# Fitting a minibinder to a coenzyme Q-binding START domain

The starting design is a 94-residue minibinder that lays two helices against its target, the Coenzyme Q-binding protein COQ10 START domain-containing protein from an Armatimonadota bacterium. The target sequence may be just one domain of that protein.

Target: MPKVESSIIIKGDIDKVFECARDIERFPEYMPDVKEVTVLERDGDRVVSEWTAYIPDFKMTVKWVEEDIWNKDAYTCEFKLIKGDYAAYSGKWTFSKVEDGTKFDSVVEYEYEVPLIGSLIKGLVQRKVQENVDQILIGVKRRVEESS

Starting design: GRRRVRRLRAARRYVLRQLAINENAYDAVQAKLDAEEARAGPNSRRGRGYQRILAVLLPKIKDLIGQAFYVQRLLREAIEAVEAAEGVPVPPDD

This is the structural model for those sequences.
């Protein structure tokens, strides 16, 4: 199962970074390839949301519904697929205090329902998934640093 | 209904076959380019010919990837609609 990791340092307080990352319906404002995020259910720290992402180079829309479990005491979010264009999708965001601000770490494991048979296709798609994951971290950084 | 599921399954098979054909062609031409560059260095006349073919194939492959994702999503939605209406699972594609 393909795995993507990303990490960034954000100049901002960990509580502010965590809350900006949690404010997922505003992600399209900061992340060009995230087209829509809609919260379908919210029950305390459990959030169910529908995501639409677009990858212009492939004219590819990816849509899915995921369950997020937020944990403010641990500064984490664990997420997993409910349904969508993935065959499997899960991951974890971790936020931690560091000397220069807040470290935002992301790990995502995924597999698409579309069988990606060849190494060229797998490589092209994985590079774009990496870029999309990085974009989320960069978008949160931009929002936090521009609002301070 | 089930007719839409059958049509979408046929469309998905067609798109995935076209994707495999074009990726195989890309791989074959890439191998020829690699061999030519090993033989004659970068920018030989034959090598530039292979590069032009790859430049045509890549956008087509990208478009087919998008088509495959779109058809797969339509198929999943069609299956969900049938299962909701009929109360029983749709069998997997053969």
């Amino acid at each position: 199962m393909p795995k993507v990791e990303s990490s960034i340092i954000i100049k901002g307080d960990i509580d502010k970074v965590f809350e900006c990352a949690r404010d997922i319906e505003r992600f399209p404002e900061y992340m060009p390839d995230v087209k829509e995020v809609t919260v379908l259910e919210r029950d305390g720290d459990r959030v169910v949301s529908e995501w639409t992402a677009y990858i212009p180079d492939f004219k590819m829309t990816v849509k899915w519904v995921e369950e997020d479990i937020w944990n403010k005491d641990a500064y984490t979010c664990e997420f997993k697929l409910i349904k969508g264009d993935y065959a499997a999708y899960s991951g974890k965001w971790t936020f931690s205090k560091v000397e220069d601000g807040t470290k935002f770490d992301s790990v995502v494991e995924y597999e698409y329902e579309v069988p990606l048979i060849g190494s060229l296709i797998k490589g092209l798609v994985q590079r774009k998934v990496q870029e999309n994951v990085d974009q989320i971290l960069i978008g949160v950084k931009r929002r936090v640093e521009e609002s301070s | 209904g089930r007719r839409r599921v059958r049509r979408l399954r046929a469309a998905r098979r067609y798109v995935l076959r076209q994707l495999a054909i074009n990726e195989n062609a890309y791989d074959a031409v890439q191998a020829k380019l690699d061999a030519e560059e090993a033989r004659a260095g970068p920018n030989s006349r034959r090598g530039r010919g292979y590069q032009r073919i790859l430049a045509v194939l890549l956008p087509k492959i990208k478009d087919l990837i998008g088509q495959a994702f779109y058809v797969q999503r339509l198929l999943r939605e069609a299956i969900e609609a049938v299962e909701a209406a009929e109360g029983v699972p749709v069998p997997p594609d053969d």

All structures and binding effects here come from a model's assessment of the interface, and none is measured.

On the binder's first helix, Leu16 rests on target Pro115, Leu19 on Ile121 and Tyr26 on Leu120, while Glu23 hydrogen-bonds to the target backbone from Gly118 to Ile121. On the second helix, Lys62 lies against target Asp57 and Phe58, Ile65 against Phe58 and Ile121, and Phe69 against Met60, Tyr112 and Val114. Further along, binder Arg73 and Arg76 form salt bridges with target Asp85.

Each mutant is built on the baseline, the best design up to that point, and compared with it. Changes always refer to binder residues.

## The two helices and the loops

What happens with Y26E/A68Y, one change on each helix?

Prediction: The mutant ranks lower, and the starting design remains the baseline. Glu26 still touches target Leu120, though a charged group is a less natural partner for leucine than a ring. Tyr68 keeps alanine's contact with target Val114 and adds a hydrogen bond to the Glu113 backbone. Meanwhile, binder Gln72 loses Val114, and Glu23 loses its bond to Ile121. Either change could be responsible.

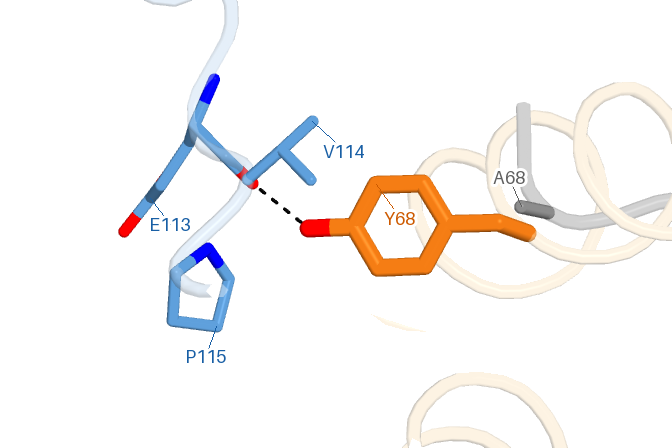
A68Y beside target Glu113, Val114 and Pro115, with the old side chain in gray, the new one in orange and target residues in blue. These views use one predicted model apiece and draw its polar contacts as dashes; only those that persist from model to model count as bonds in the text.

What does P42A/P91D do, replacing two loop prolines?

Prediction: This is a predicted gain, and both changes enter the baseline. Neither position holds a lasting contact with the target, before or after. Elsewhere, binder Arg76 gains a salt bridge to target Glu113, and Glu23 gives up its bond to the Ile121 backbone. Any link to the loops is indirect, and the contacts do not explain it.

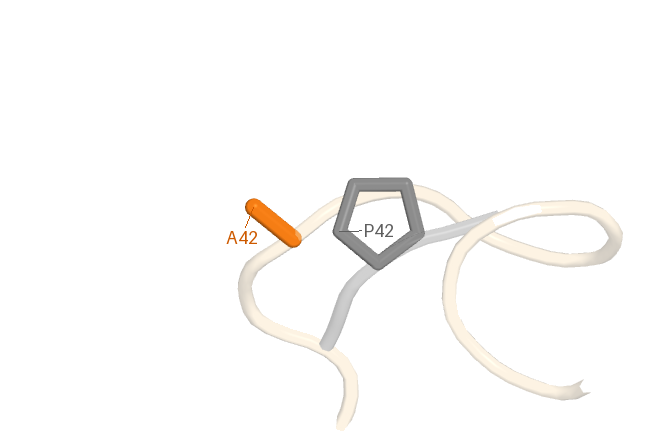
P42A, with no target residue near enough to be drawn.

How does D27W/K62Q fare, removing a charge from each helix?

Prediction: Predicted affinity increases, so both changes are carried forward. Asp27 only grazed target Leu120, whereas Trp27 settles against it. Lys62 formed a salt bridge with target Asp57 but also sat near the positive Arg127. Gln62 keeps the contacts with Asp57 and Phe58 without that charge, and binder Ile65 now reaches target Leu124. Added nonpolar contact, relief of repulsion or both may be at work.

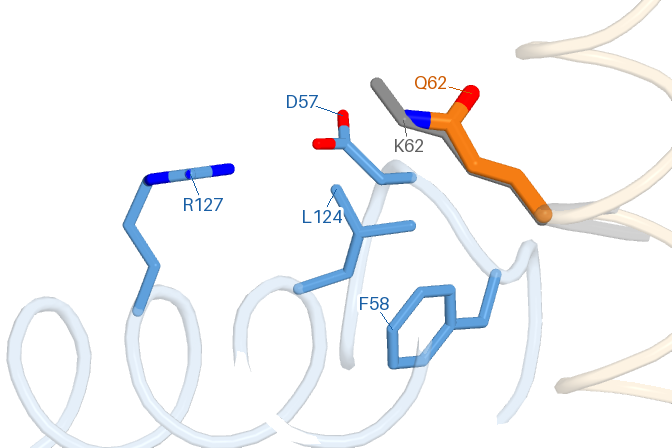
K62Q among target Asp57, Phe58, Leu124 and Arg127.

Does adding a hydroxyl with F69Y, on the second helix, make a difference?

Prediction: The predicted effect is negative, and Phe69 stays. Both rings touch target Met60, Tyr112, Val114 and Leu116, although binder Arg76 no longer lies against Glu113. The hydroxyl gains no hydrogen bond to the target, so it may be paying the cost of leaving water for a largely nonpolar patch.

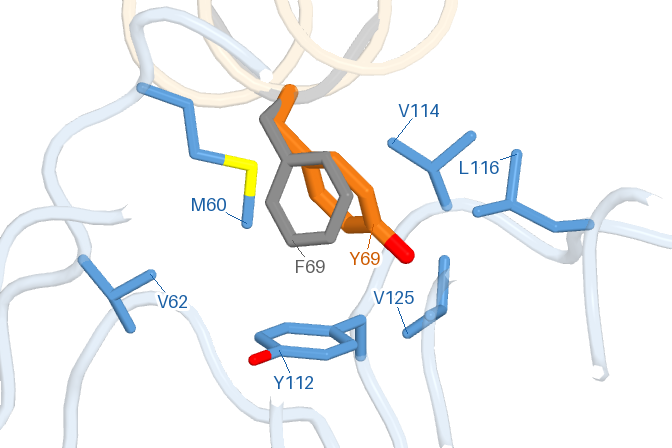
F69Y surrounded by target Met60, Val62, Tyr112, Val114, Leu116 and Val125.

## Around the target's 113–121 stretch

What follows from E23I/Q72N, on the first and second helices?

Prediction: A large predicted loss rules this pair out. Glu23 hydrogen-bonded to the backbone of target Ser119 and Leu120, at the start of a helix, where free amide groups suit a carboxylate. Ile23 touches Leu120, Ile121 and Leu124 but cannot make those bonds. Asn72 trades glutamine's packing against target Glu113 for a hydrogen bond and keeps Val114. The binder shifts, pulling its Leu16, Leu19 and Tyr26 off their former partners. Losing the helix cap is a plausible cause, though two residues differ.

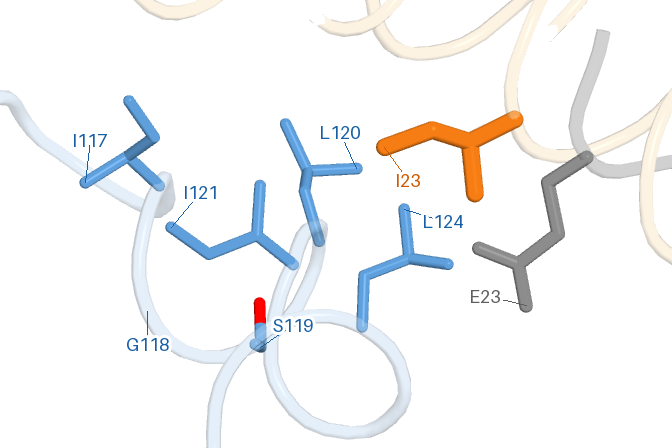
E23I next to target residues Ile117 through Ile121 and Leu124.

And L19S/E23K, a turn apart on the first helix?

Prediction: The mutant ranks far lower and is dropped. The model cannot place it reliably, so its new contacts are unknown. Serine removes the bulk that Leu19 set against target Ile121, and lysine brings a positive charge to a helix end that generally prefers a negative one. Either could undermine the fit.

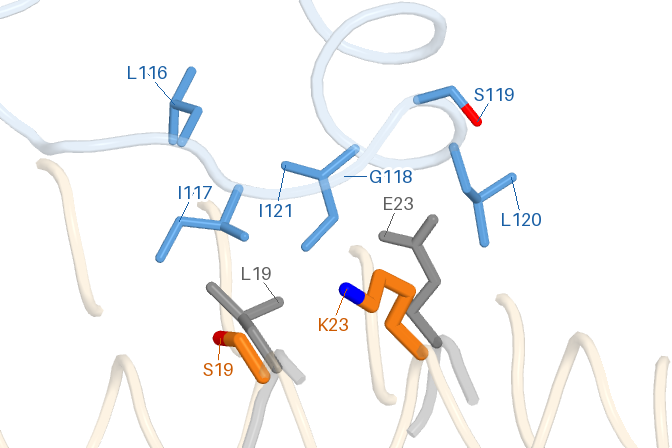
E23K and L19S near target residues Leu116 through Ile121.

What about small nonpolar residues at the same positions, L19A/E23V?

Prediction: Predicted affinity decreases sharply, leaving the baseline as it was. Ala19 loses target Ile121 and only brushes Leu120. Val23 touches Leu120 without the backbone hydrogen bonds. The binder again moves, with its Tyr26 and Trp27 leaving Leu120 and its Leu16 sliding from Pro115 to Val114. This suggests that one or both original side chains hold the first helix in register.

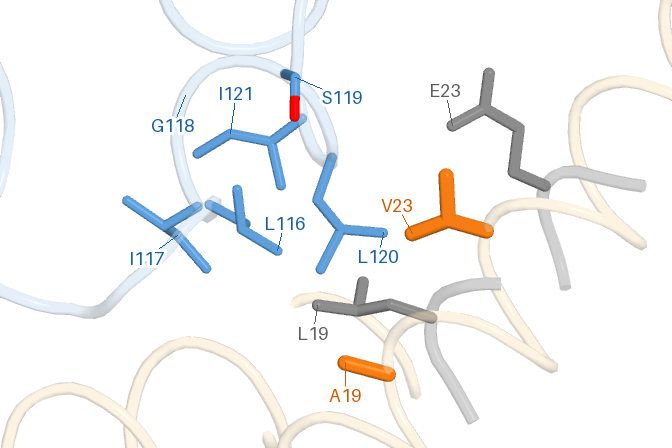
E23V and L19A near target residues Leu116 through Ile121.

How does E23Y/A68N compare, with a ring on the first helix and an amide on the second?

Prediction: The predicted effect is strongly negative, and neither change is kept. No dependable binding arrangement emerges. Ala68 had only glancing contact with target Val114 and Leu116, while Glu23 capped the target helix, a job that bulky, neutral tyrosine is unlikely to take over. That makes E23Y the likelier cause, without clearing A68N.

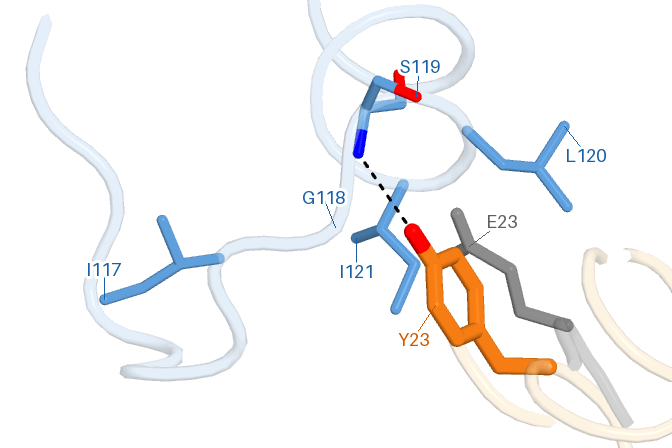
E23Y against target Ile117, Gly118, Ser119, Leu120 and Ile121.

What does the single change Q72F do on the second helix?

Prediction: The ranking is about level, so Gln72 stays. Phenylalanine retains the contacts with target Glu113 and Val114 and extends to Pro115, while binder Phe69 loses Leu116. The site seems to have room for a ring, but the gained and lost contacts may cancel.

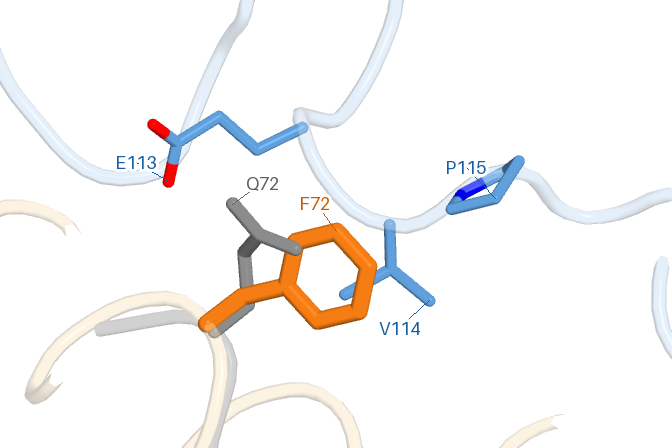
Q72F alongside target Glu113, Val114 and Pro115.

## Glu23, Phe69 and Arg76

Where does E23Y/R76Q rank, with a charged residue replaced on each helix?

Prediction: It ranks far lower and is set aside. The model finds no convincing placement. Besides the Glu23 cap, this mutant removes Arg76, which hydrogen-bonded to the target Gly84 backbone and formed salt bridges with Asp85 and Glu113. Neutral glutamine cannot make salt bridges, but E23Y also accompanied a large loss with Arg76 intact, so the cost of R76Q is unknown.

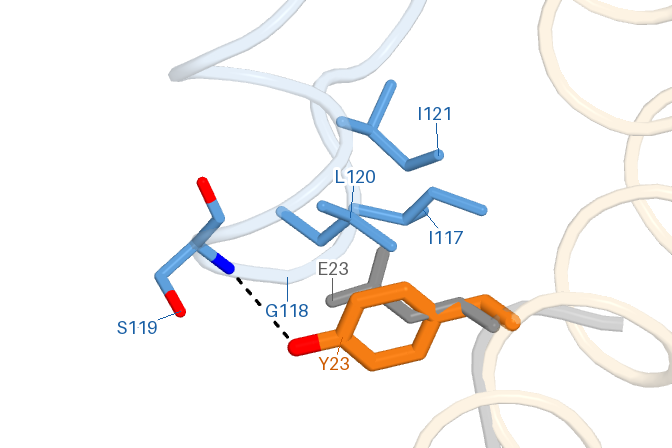
E23Y with target residues Ile117 through Ile121.

What comes of F69Y/R76Y, two tyrosines on the second helix?

Prediction: The predicted loss is large, and the baseline holds. Tyr69 keeps target Met60, Tyr112 and Leu116 but loses Val114. Tyr76 hydrogen-bonds to Glu113, giving up arginine's salt bridges and its bond to Gly84, and binder Arg73 loses touch with target Lys63. Since F69Y alone cost less on this baseline, the extra loss points to R76Y and to the value of a positive charge here.

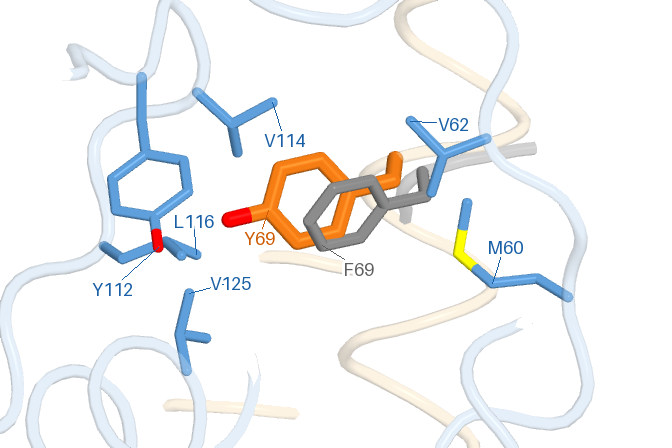
F69Y amid target Met60, Val62, Tyr112, Val114, Leu116 and Val125.

## The second helix along the target's 57–60 stretch

What does a negative charge do in Q62E?

Prediction: Predicted affinity is essentially unchanged, and Gln62 is retained. Glutamate has nearly the same shape and keeps the contacts with target Asp57 and Phe58. It sits close to the like charge of Asp57, but target Arg127 is also in the neighborhood and may offset the repulsion.

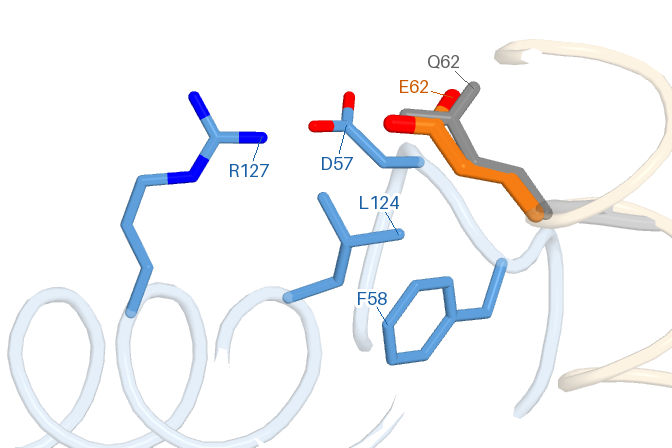
Q62E near target Asp57, Phe58, Leu124 and Arg127.

What happens when F69L exchanges a ring for a branched chain?

Prediction: The mutant ranks higher and becomes the baseline. Leu69 keeps target Met60 and Tyr112 while letting go of Val114 and Leu116, and binder Arg76 stops packing against Glu113. The gain therefore does not come from added contacts. Together with the tyrosine result, it suggests that a compact, purely nonpolar side chain fits this patch more comfortably.

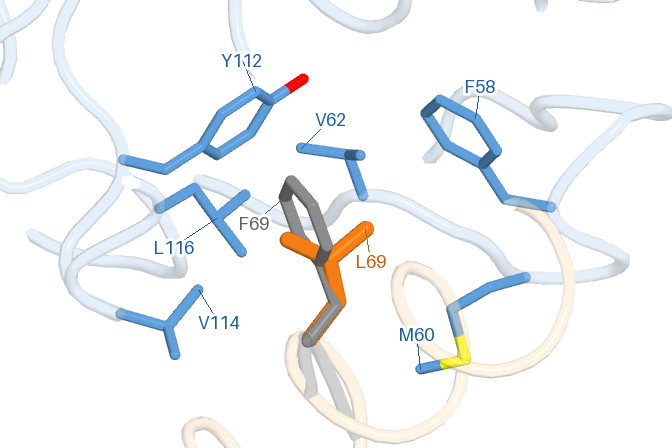
F69L among target Phe58, Met60, Val62, Tyr112, Val114 and Leu116.

How does Q62Y/Q72L do, replacing two glutamines on this helix?

Prediction: Predicted affinity decreases steeply, so both glutamines stay. Tyr62 keeps target Asp57 and Phe58 and reaches on to Leu124 and Lys128, while binder Leu69 picks up Phe58. Leu72 holds Val114 but loses Glu113, and binder Arg76 loses its salt bridge to that same glutamate. The extra bulk may disturb how the helix sits, but the two changes cannot be separated.

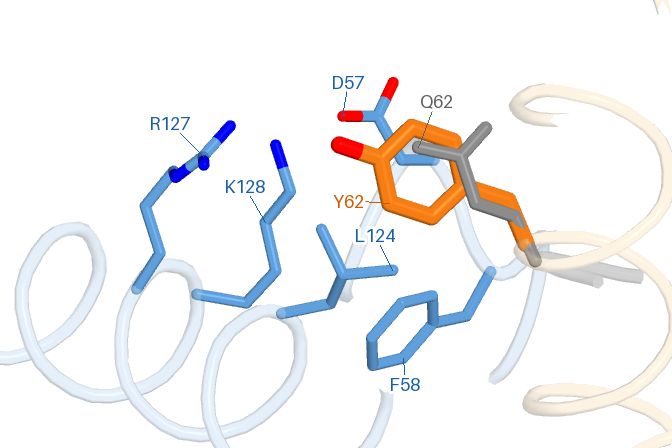
Q62Y with target Asp57, Phe58, Leu124, Arg127 and Lys128.

What if G66I adds a side chain midway along the interface of this helix?

Prediction: The predicted effect is heavily negative, and glycine stays. Gly66 only skimmed target Phe58 and Met60, and Ile66 presses against both. Its neighbors lose out: binder Gln62 leaves Asp57, Ile65 leaves Phe58 and Leu69 leaves Met60. Even with binder Leu16 and Ala68 gaining Val114, isoleucine appears to act as a wedge where glycine allowed a close approach.

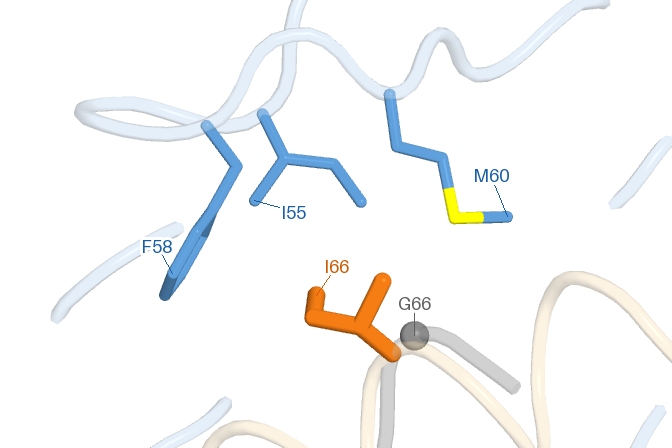
G66I facing target Ile55, Phe58 and Met60.

## Across both helices

What is the effect of L19K/R76F, adding a charge to the first helix and taking one from the second?

Prediction: This is a large predicted loss, and it is not carried forward. The model cannot settle on how the mutant sits. Lysine replaces the leucine that met nonpolar target Ile121, and phenylalanine cannot reproduce arginine's polar links to Gly84, Asp85 and Glu113. Both look like chemical mismatches, and their shares are unknown.

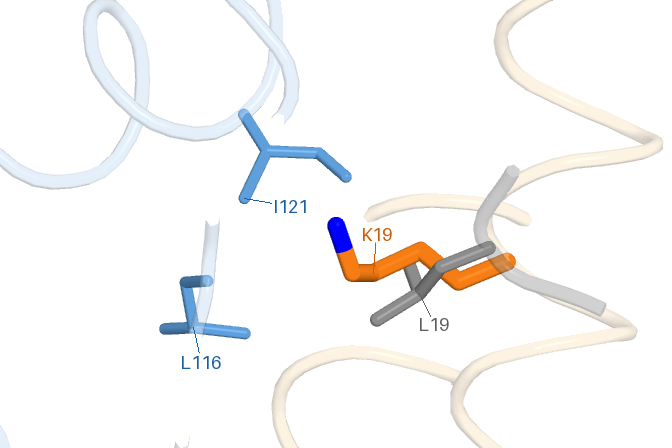
L19K laid onto the earlier design's pose, beside target Leu116 and Ile121.

Does W27N/A81E, one change on each helix, move the ranking?

Prediction: It ranks about the same, so the baseline is unchanged. Asn27 gives up tryptophan's contact with target Leu120, and position 81 has no persistent target contact as alanine or glutamate. Unless Glu81 compensates, the tryptophan seems dispensable, which hints that K62Q mattered more in the earlier pair.

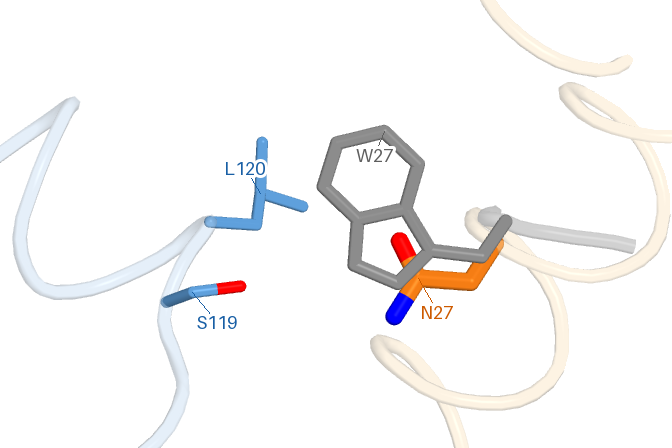
W27N close to target Ser119 and Leu120.

What does a positive charge do in Q62R?

Prediction: Predicted affinity decreases, and Gln62 remains. Arginine keeps the contacts with target Asp57 and Phe58 and adds a salt bridge to Asp57, but like the original lysine it approaches target Arg127. Since glutamine and glutamate rank alike, repulsion from Arg127 or the longer side chain may outweigh the salt bridge.

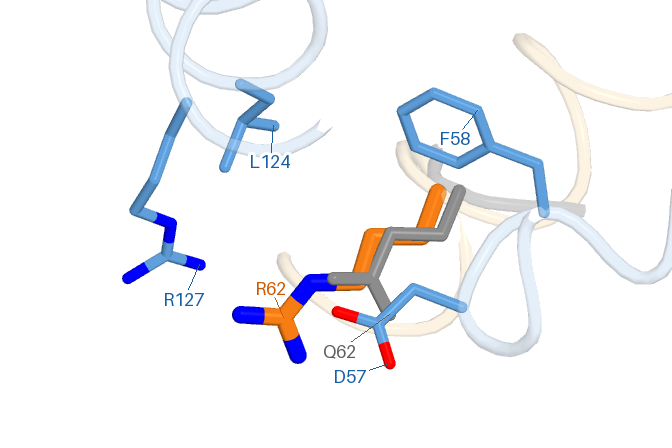
Q62R among target Asp57, Phe58, Leu124 and Arg127.

## What this target asks of a binder

The best design carries D27W/P42A/K62Q/F69L/P91D. It ranks far higher than the start, and its interface is modelled with confidence.

Final design: GRRRVRRLRAARRYVLRQLAINENAYWAVQAKLDAEEARAGANSRRGRGYQRILAVLLPKIQDLIGQALYVQRLLREAIEAVEAAEGVPVDPDD

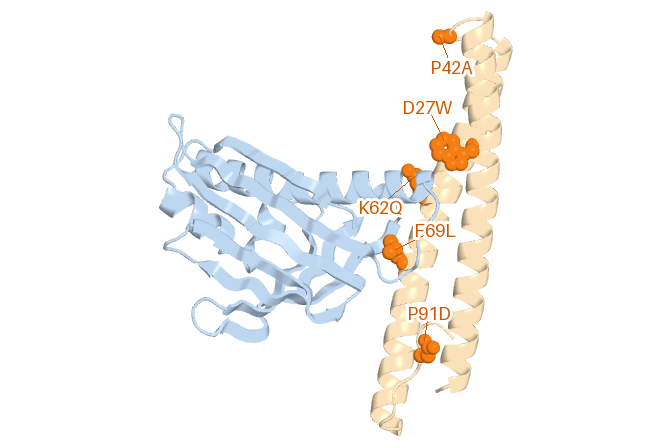
The final complex, with the target in pale blue, the binder in pale orange and side chains that differ from the start as orange spheres.

On the binder's first helix, the predictions favor Glu23 capping the target backbone at Ser119 and Leu120, flanked by Leu16 on Pro115, Leu19 on Ile121 and Tyr26 on Leu120. Every mutant replacing Glu23 or Leu19 ranks far lower, although each carries a second change. Position 27 appears more forgiving.

On the second helix, they favor nonpolar side chains of moderate size. Binder Ile65 meets target Phe58, Ile121, Leu124 and Val125, and leucine at 69 suits Met60 and Tyr112 better than either ring tried. Glycine at 66 seems to provide needed clearance. Position 62 does best with glutamine or glutamate, and 72 accepts glutamine or phenylalanine. At the polar end, the predictions favor keeping Arg76 against target Gly84, Asp85 and Glu113. Binder Arg73 also pairs with Asp85 and bonds to Thr61, but is never varied.

The predictions argue against removing the Glu23 cap or the Arg76 charge, shrinking or charging Leu19, and placing a positive charge at 62, bulk at 66 or a hydroxyl-bearing ring at 69. An added contact is no sure predicted gain, especially when neighboring residues lose theirs.